# Fitting a minibinder to the copper chaperone PCu(A)C

The site on PCu(A)C from an uncultured Campylobacter species poses a mixed chemical problem. Aromatic rings, prolines and methionines offer nonpolar surface, but histidines and charged side chains lie among them, and an exposed strand edge presents backbone groups for hydrogen bonding. A binder has to cover the greasy parts without leaving the polar ones stranded.

Target sequence, possibly one domain of the protein: MIKKSMFIFGLLSSFIFANDIRISDAFAFESPTNSKHGAVFLKIENVGDKDINLIKASSNISDNVELHTHSDENGVIRMIKVDKMTIKAKSSLELKPKHEHIMLLNLKRPITKSTKIQLQLAFDNKSIVTVRNIAIKSR

Starting minibinder, 70 residues: DDEEEERQIAWAMIELWFASPESTPRSGTLSDDDGRVTLEYERLSDDRIRVIIFDRDGEVLERKILERVR

Predicted structure:
Amino acid sequence: MIKKSMFIFGLLSSFIFANDIRISDAFAFESPTNSKHGAVFLKIENVGDKDINLIKASSNISDNVELHTHSDENGVIRMIKVDKMTIKAKSSLELKPKHEHIMLLNLKRPITKSTKIQLQLAFDNKSIVTVRNIAIKSR
Amino acid sequence: DDEEEERQIAWAMIELWFASPESTPRSGTLSDDDGRVTLEYERLSDDRIRVIIFDRDGEVLERKILERVR
Repeated sequence: MIKKSMFIFGLLSSFIFANDIRISDAFAFESPTNSKHGAVFLKIENVGDKDINLIKASSNISDNVELHTHSDENGVIRMIKVDKMTIKAKSSLELKPKHEHIMLLNLKRPITKSTKIQLQLAFDNKSIVTVRNIAIKSR
Repeated sequence: DDEEEERQIAWAMIELWFASPESTPRSGTLSDDDGRVTLEYERLSDDRIRVIIFDRDGEVLERKILERVR
């Protein structure tokens, strides 16, 4: 006899399709006045046994998506484009202001409260994760 | 807690503005609606901005140079 709790296993199957990668807390800000760019912040969790690298991102609202990191040396924060972001085995990487983020260059339209952002994240283990329902926060 | 969140928002805003330098004035301020955090910035060059963040009492929370690496 299959109990109601067995249907929760369907949700577990969704986790299996996402491999060892879990995305949470995804958000973006409404576009500042005169800004042509946007950024997406989120948390990437690697529950697997091997390090993984985020190597590419794409989005429905920009044709040029870059991975960016920041360094802080003697009070100077440098904004640096990178080719990858490493998420160590059994660890997470939080993309947030002053740290790593996904930059959406030359937005097709300004981000507003009604904007629906879709983001695809490609990893070096050949996983592709689609991020939907990205929250839009006010300035 | 709220102060840290507002500080993150201010940083995100200035980082997005700095990525589009031709549209950003040479100096200015950003603050939240409730005045909990105020960010003042001054462009030093096309690739460098001085940023100072104040709490609601006017005390300096953070002072940094933001530099764009081309």

The structures here were modelled rather than measured, so every effect on binding is a prediction. The starting design laid its helix across the target's Phe29, Pro32 and Pro97 and paired its fourth strand with the target's Gly75 to Met79. Each mutant was built from, and compared with, the best design so far. Swapped residues always belong to the binder, and the partners they touch belong to the target.

## Mutant 1: positions 11 and 19

Arginine went in place of Trp11, which packed against the target's Ile77 and Lys98, and glycine in place of Ala19, which grazed His37 and Met103. The pair was predicted to be severely damaging, and no reliable complex emerged. Arginine would bring positive charge beside Lys98 and glycine could loosen the helix, so either may have contributed.

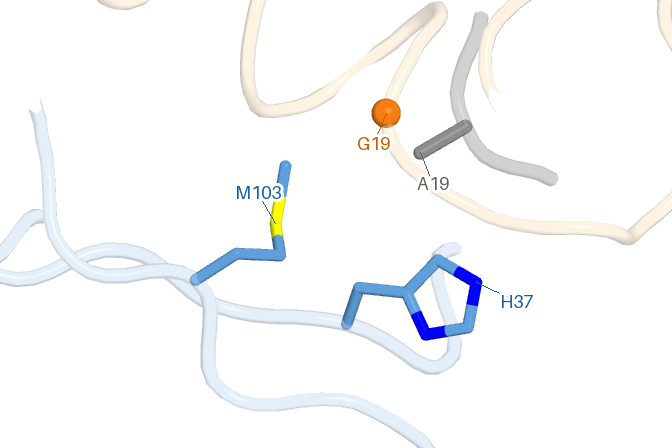
Glycine in place of Ala19, laid onto the earlier pose near His37 and Met103, with the old side chain gray, the new one orange and target residues blue. Only one of the repeated predictions is pictured each time, with dashes for its possible hydrogen bonds; a bond that most other predictions lack is treated as absent in the text.

## Mutant 2: positions 11 and 67

This mutant had phenylalanine in place of Trp11 and aspartate in place of Glu67, which paired with the backbone of Ile77 and Met79 and formed a salt bridge with Arg78. The predicted damage was again severe, leaving the binder's placement uncertain. Both swaps kept the chemical class but shrank the side chain, suggesting that reach mattered at one or both positions.

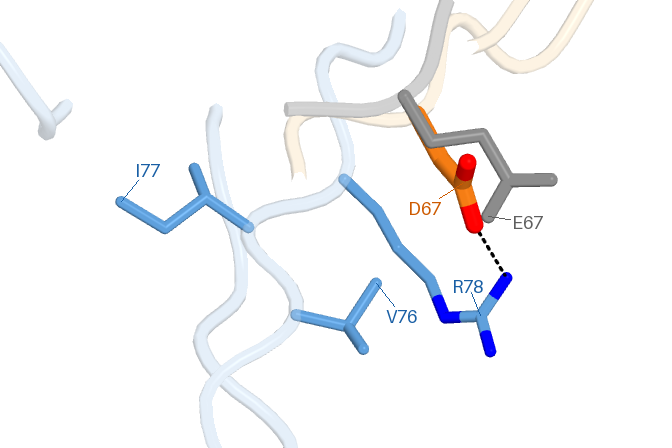
Aspartate in place of Glu67, with the target's Val76, Ile77 and Arg78.

## Mutant 3: positions 8, 9, 19 and 32

The swaps were leucine in place of Gln8, alanine in place of Ile9, valine in place of Ala19 and glutamate in place of Asp32. Gln8 had rested on Pro97, Ile9 on Phe29 and Arg139, and Ala19 lightly on His37 and Met103, while Asp32 had no lasting partner.

Together they were predicted to be advantageous, and all were carried forward. Leu8 gave Pro97 a nonpolar neighbor, Ala9 kept Phe29, Val19 packed on His37 and hydrogen-bonded to it through its backbone, and the longer Glu32 formed a salt bridge with Arg139. Better nonpolar fit and added reach could both have helped, but no swap was isolated.

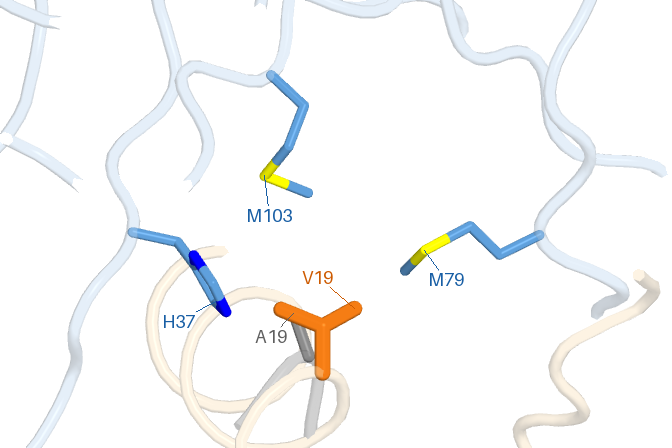
Valine in place of Ala19, with the target's His37, Met79 and Met103.

## Mutant 4: position 30

Glutamate was put in place of Leu30, a first-strand residue with no steady target contact. This single swap was predicted to be highly advantageous and was kept.

Glu30 did not engage the target either. Elsewhere, the backbone of the binder's Leu16 gained a hydrogen bond to the target's Ser35, while the binder's Glu22 lost its salt bridge with Lys36. Such shifts did not explain so large a gain, which may have arisen within the binder's own fold.

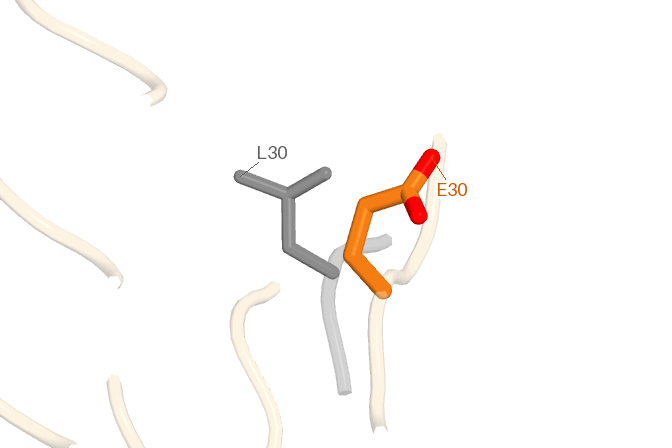
Glutamate in place of Leu30, with no target residue close enough to draw.

## Mutant 5: positions 8 and 19

Glutamine returned in place of Leu8, on Pro97, and glutamate went in place of Val19, which now packed on His37 and Met103. The combination was predicted to be damaging. Gln8 still touched Pro97, and Glu19 kept His37 but traded Met103 for Met79. Polar groups probably suited these largely nonpolar surroundings less well, though their separate costs were unknown.

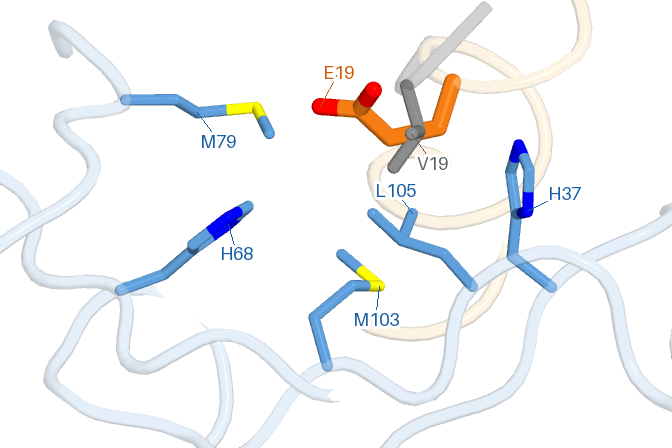
Glutamate in place of Val19, with the target's His37, Met79, Met103 and Leu105.

## Mutant 6: position 8

Phenylalanine in place of Leu8 put a ring where leucine had packed on Pro97. The swap was predicted to be damaging, even though Phe8 also reached Phe27, Phe29, Phe41 and Lys96. The binder's Ala12 lost Pro97, and its Glu15 lost a hydrogen bond to His70. The bulkier side chain may have nudged the helix out of its seat, so that wider contact made a poorer fit.

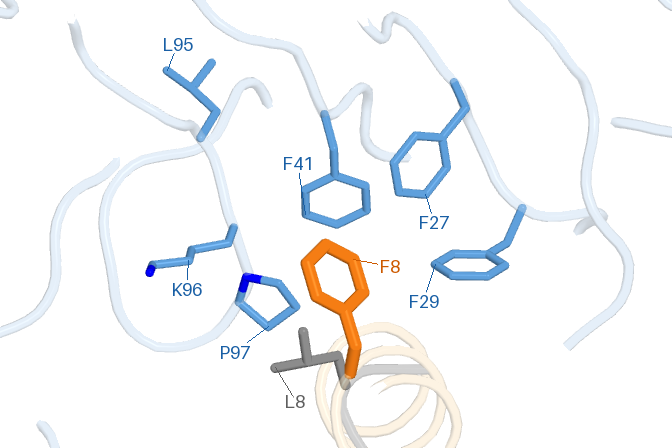
Phenylalanine in place of Leu8, with the target's Phe27, Phe29, Phe41 and Pro97.

## Mutant 7: positions 8, 11, 62 and 64

Isoleucine went in place of Leu8, phenylalanine in place of Trp11, aspartate in place of Glu62 and arginine in place of Lys64. Leu8 had covered Pro97, and Trp11 had covered Ile77 and Lys98. Glu62 and Lys64 had formed salt bridges with Lys98 and Asp72, respectively.

Although each swap was conservative, the set was predicted to be severely damaging, with no dependable binding arrangement. The loss of Trp11, shared with mutants 1 and 2, was a likely but unproven cause.

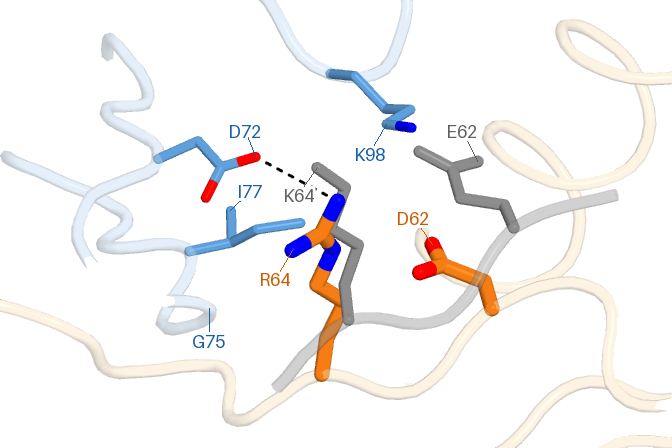
Arginine in place of Lys64 and aspartate in place of Glu62, with the target's Asp72, Gly75, Ile77 and Lys98.

## Mutant 8: position 49

Leucine in place of Ile49 altered a third-strand position that had no steady target contact. It was predicted to be tolerated, with essentially no change, and was not kept. Leu49 also stayed clear of the target, and its similar size and greasiness presumably preserved the fold.

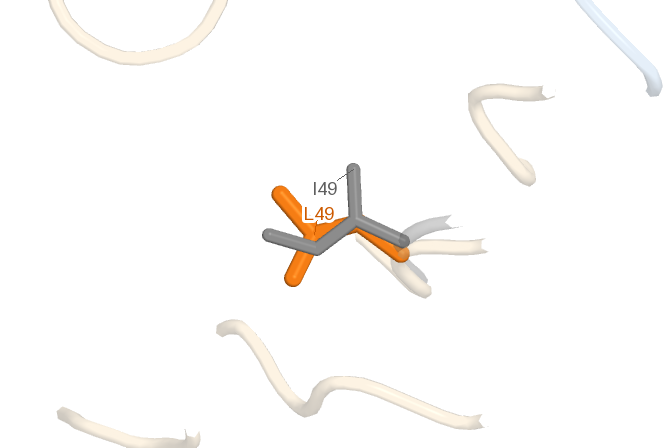
Leucine in place of Ile49, with no target residue close enough to draw.

## Mutant 9: positions 13, 15, 17 and 53

The helix received glutamate in place of Met13, tyrosine in place of Glu15 and glutamine in place of Trp17, while the third strand received valine in place of Ile53. Met13 had touched Pro32 and Arg139, and Trp17 had touched Pro32 and the Thr33 backbone. Glu15 had hydrogen-bonded to His70 and the Lys98 backbone, and Ile53 had no regular partner.

Severe damage was predicted, and the complex could not be modelled with confidence. Stripping nonpolar cover from Pro32 was one plausible cause among several.

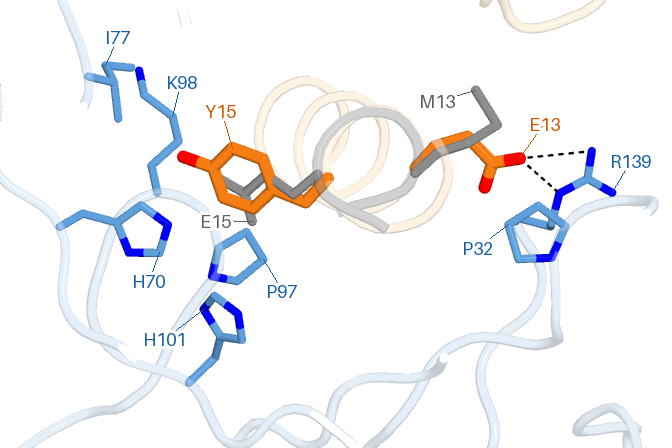
Tyrosine in place of Glu15 and glutamate in place of Met13, with the target's Pro32, His70, Lys98 and Arg139.

## Mutant 10: positions 15, 16, 64 and 66

Here tyrosine stood in place of Glu15, methionine in place of Leu16, histidine in place of Lys64 and methionine in place of Leu66. Glu15 had bonded to His70 and Lys98, and Leu16 had nestled against Pro32, His37, Gly38 and Met103. Lys64 had paired with Asp72, and Leu66 had lain on Ile77 and Met79.

The result was predicted to be damaging. Tyr15 preserved the hydrogen bonds and Met66 the packing, but Met16 exchanged Met103 for Ala39, and His64 lost Asp72. Histidine is shorter than lysine and mostly uncharged, so the missing salt bridge may have contributed.

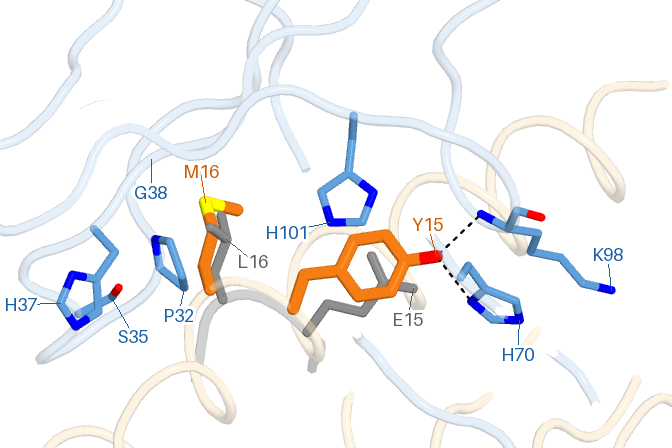
Methionine in place of Leu16 and tyrosine in place of Glu15, with the target's Pro32, His37, His70 and Lys98.

## Mutant 11: positions 16, 19, 66 and 67

The helix took glutamine in place of Leu16 and alanine in place of Val19, both neighbors of His37 and Met103. The fourth strand took valine in place of Leu66, on Ile77 and Met79, and arginine in place of Glu67, the partner of Arg78.

These swaps were predicted to be damaging overall. Gln16 hydrogen-bonded to the Ala39 backbone but lost Met103, Ala19 kept its neighbors, and Val66 no longer reached Met79. Arg67 maintained the strand pairing but set positive charge beside Arg78. Repulsion and thinner nonpolar packing probably outweighed the new bonding.

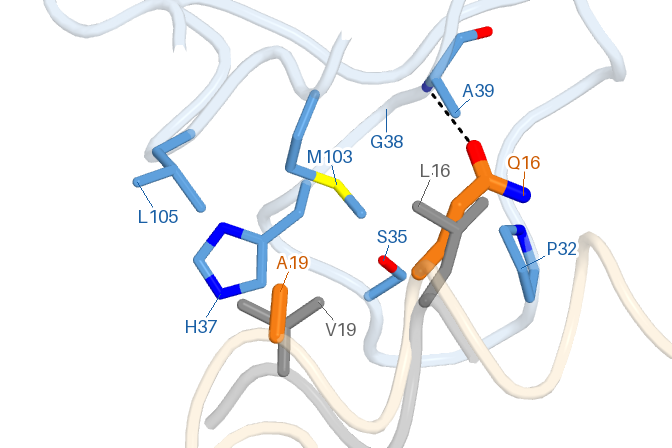
Glutamine in place of Leu16 and alanine in place of Val19, with the target's Pro32, His37, Ala39 and Met103.

## Mutant 12: positions 7 and 17

Glutamate went in place of Arg7, which sat near the like-charged Lys98, and methionine in place of Trp17, which packed on Pro32 and hydrogen-bonded to the Thr33 backbone. The prediction was strongly damaging. Glu7 only brushed Lys98, and Met17 made no lasting contact. Removing a repulsion apparently bought little, while methionine lacked tryptophan's broad ring and hydrogen-bond donor. Neither swap was tested alone.

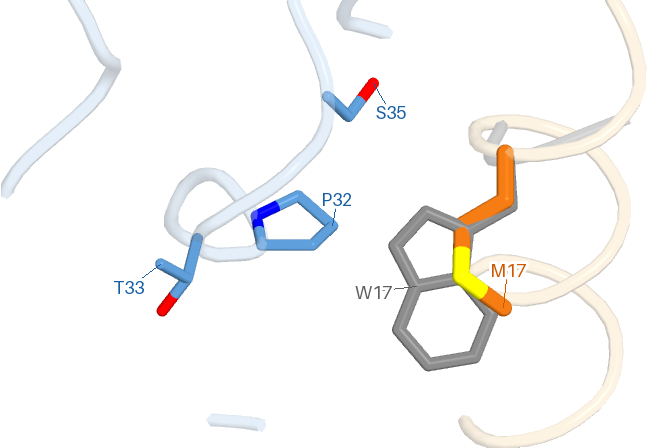
Methionine in place of Trp17, with the target's Pro32, Thr33 and Ser35.

## Mutant 13: positions 8, 15, 64 and 66

This mutant carried isoleucine in place of Leu8, aspartate in place of Glu15, aspartate in place of Lys64 and asparagine in place of Leu66. The old residues had engaged Pro97, His70 and Lys98, Asp72, and Ile77 and Met79, respectively.

A large, damaging effect was predicted. Ile8 retained Pro97 and Asp15 retained His70, but the shorter acid lost the Lys98 backbone. Asp64 could not pair with Asp72, and Asn66 scarcely met Ile77. The helix and strand probably weakened together.

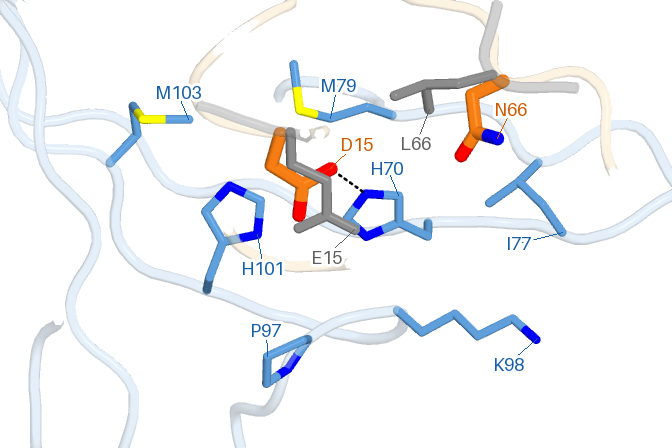
Aspartate in place of Glu15 and asparagine in place of Leu66, with the target's His70, Ile77, Met79 and Lys98.

## Mutant 14: positions 18 and 23

Isoleucine went in place of Phe18, which skimmed Met79, and glutamate in place of Ser23, a loop residue in slight contact with Asn34. The pair was predicted to be advantageous and became the best design so far.

Ile18 remained peripheral, whereas Glu23 formed a salt bridge with Lys36. The binder's Glu67 and Val69 also regained backbone bonds to Met79, although its Trp17 no longer packed on Pro32. The new charge pair was a likely contributor, but its effect could not be separated from that of Ile18.

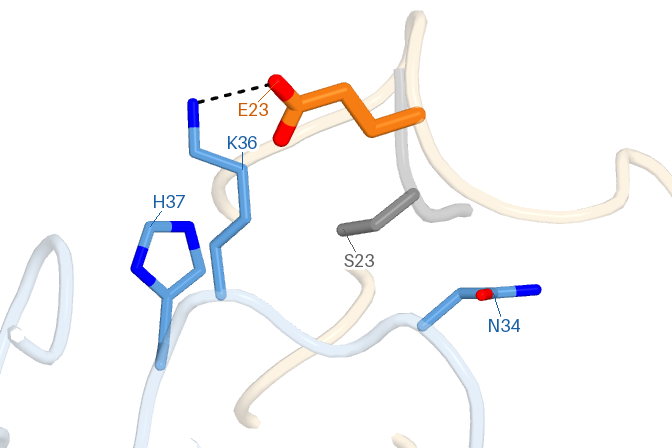
Glutamate in place of Ser23, with the target's Asn34, Lys36 and His37.

## Mutant 15: position 54

Tyrosine in place of Phe54 added a hydroxyl to a third-strand residue with no steady target contact. Predicted to be tolerated, it made no appreciable difference and was not carried forward. The hydroxyl found no target partner, and the retained ring presumably served the fold as before.

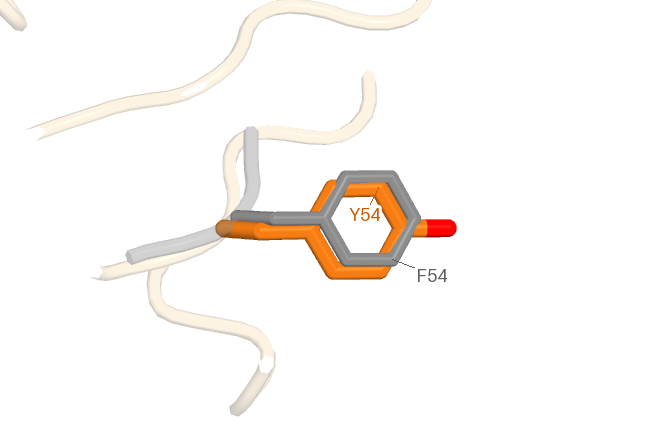
Tyrosine in place of Phe54, with no target residue close enough to draw.

## Mutant 16: positions 9, 32, 66 and 68

The swaps were valine in place of Ala9, aspartate in place of Glu32, isoleucine in place of Leu66 and proline in place of Arg68. Ala9 had packed on Phe29 and Leu66 on Ile77, while Glu32 and Arg68 only grazed Arg139 and Met79, respectively.

The set was predicted to be severely damaging and yielded no trustworthy complex. Proline restricts the backbone and lacks an amide hydrogen, so it may have distorted the pairing strand, though the other swaps could have shared the blame.

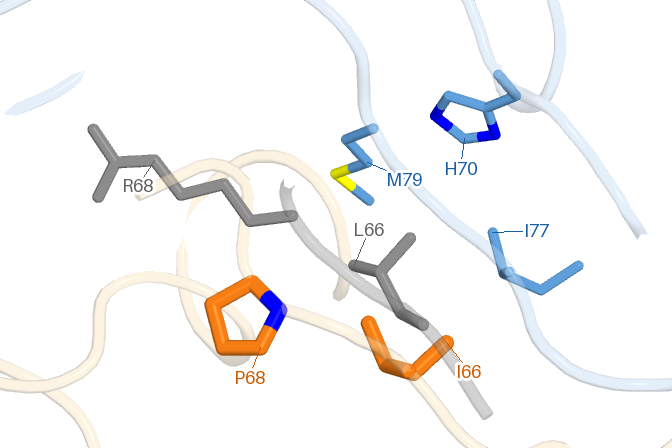
Isoleucine in place of Leu66 and proline in place of Arg68, with the target's His70, Ile77 and Met79.

## Mutant 17: positions 13 and 56

Arginine went in place of Met13, which packed on Pro32, and alanine in place of Arg56, a loop residue with no lasting target contact. Both together were predicted to be tolerated, leaving the best design so far unchanged. Arg13 still packed on Pro32, perhaps through its hydrocarbon stem, despite approaching the like-charged Arg139. Ala56 found no partner.

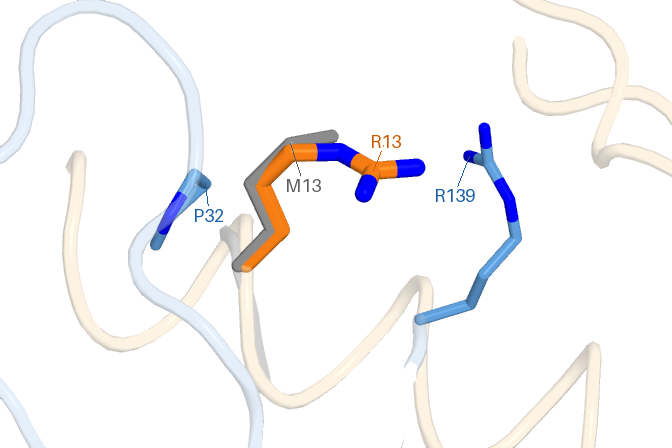
Arginine in place of Met13, with the target's Pro32 and Arg139.

## What this target wants from a binder

Mutant 14 was the best design overall, with a confidently modelled interface and a large predicted advantage over the start. It had accumulated Leu8, Ala9, Ile18, Val19, Glu23, Glu30 and Glu32.

Final sequence: DDEEEERLAAWAMIELWIVSPEETPRSGTESEDDGRVTLEYERLSDDRIRVIIFDRDGEVLERKILERVR

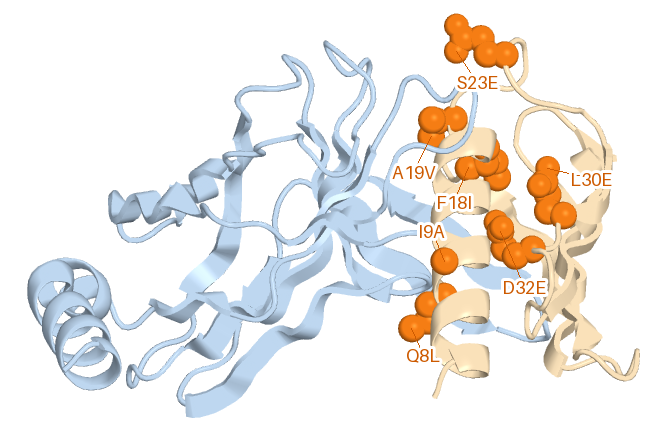
The final complex, with the target pale blue, the binder pale orange and side chains that differ from the start as orange spheres.

On the binder's helix, the predictions favored a closely fitted nonpolar face: leucine at 8 against the target's Pro97, small residues at 9 and 12 against Phe29, tryptophan at 11 over Ile77 and Lys98, and leucine at 16 and valine at 19 around His37. They also favored keeping Trp17, and Glu15 to reach both His70 and the Lys98 backbone.

On the fourth strand, they favored backbone pairing with the target's Gly75 to Met79 and leucine at 66 over Ile77. The preferred charges were complementary, with the binder's Glu23, Glu62, Lys64 and Glu67 facing the target's Lys36, Lys98, Asp72 and Arg78, respectively. Glutamate was strongly favored over leucine at 30, outside the interface.

The predictions argued against phenylalanine at 8 and, less certainly because those swaps came in groups, against replacing Trp11, shortening the glutamates, making nonpolar contacts polar, reversing paired charges or putting proline in the pairing strand.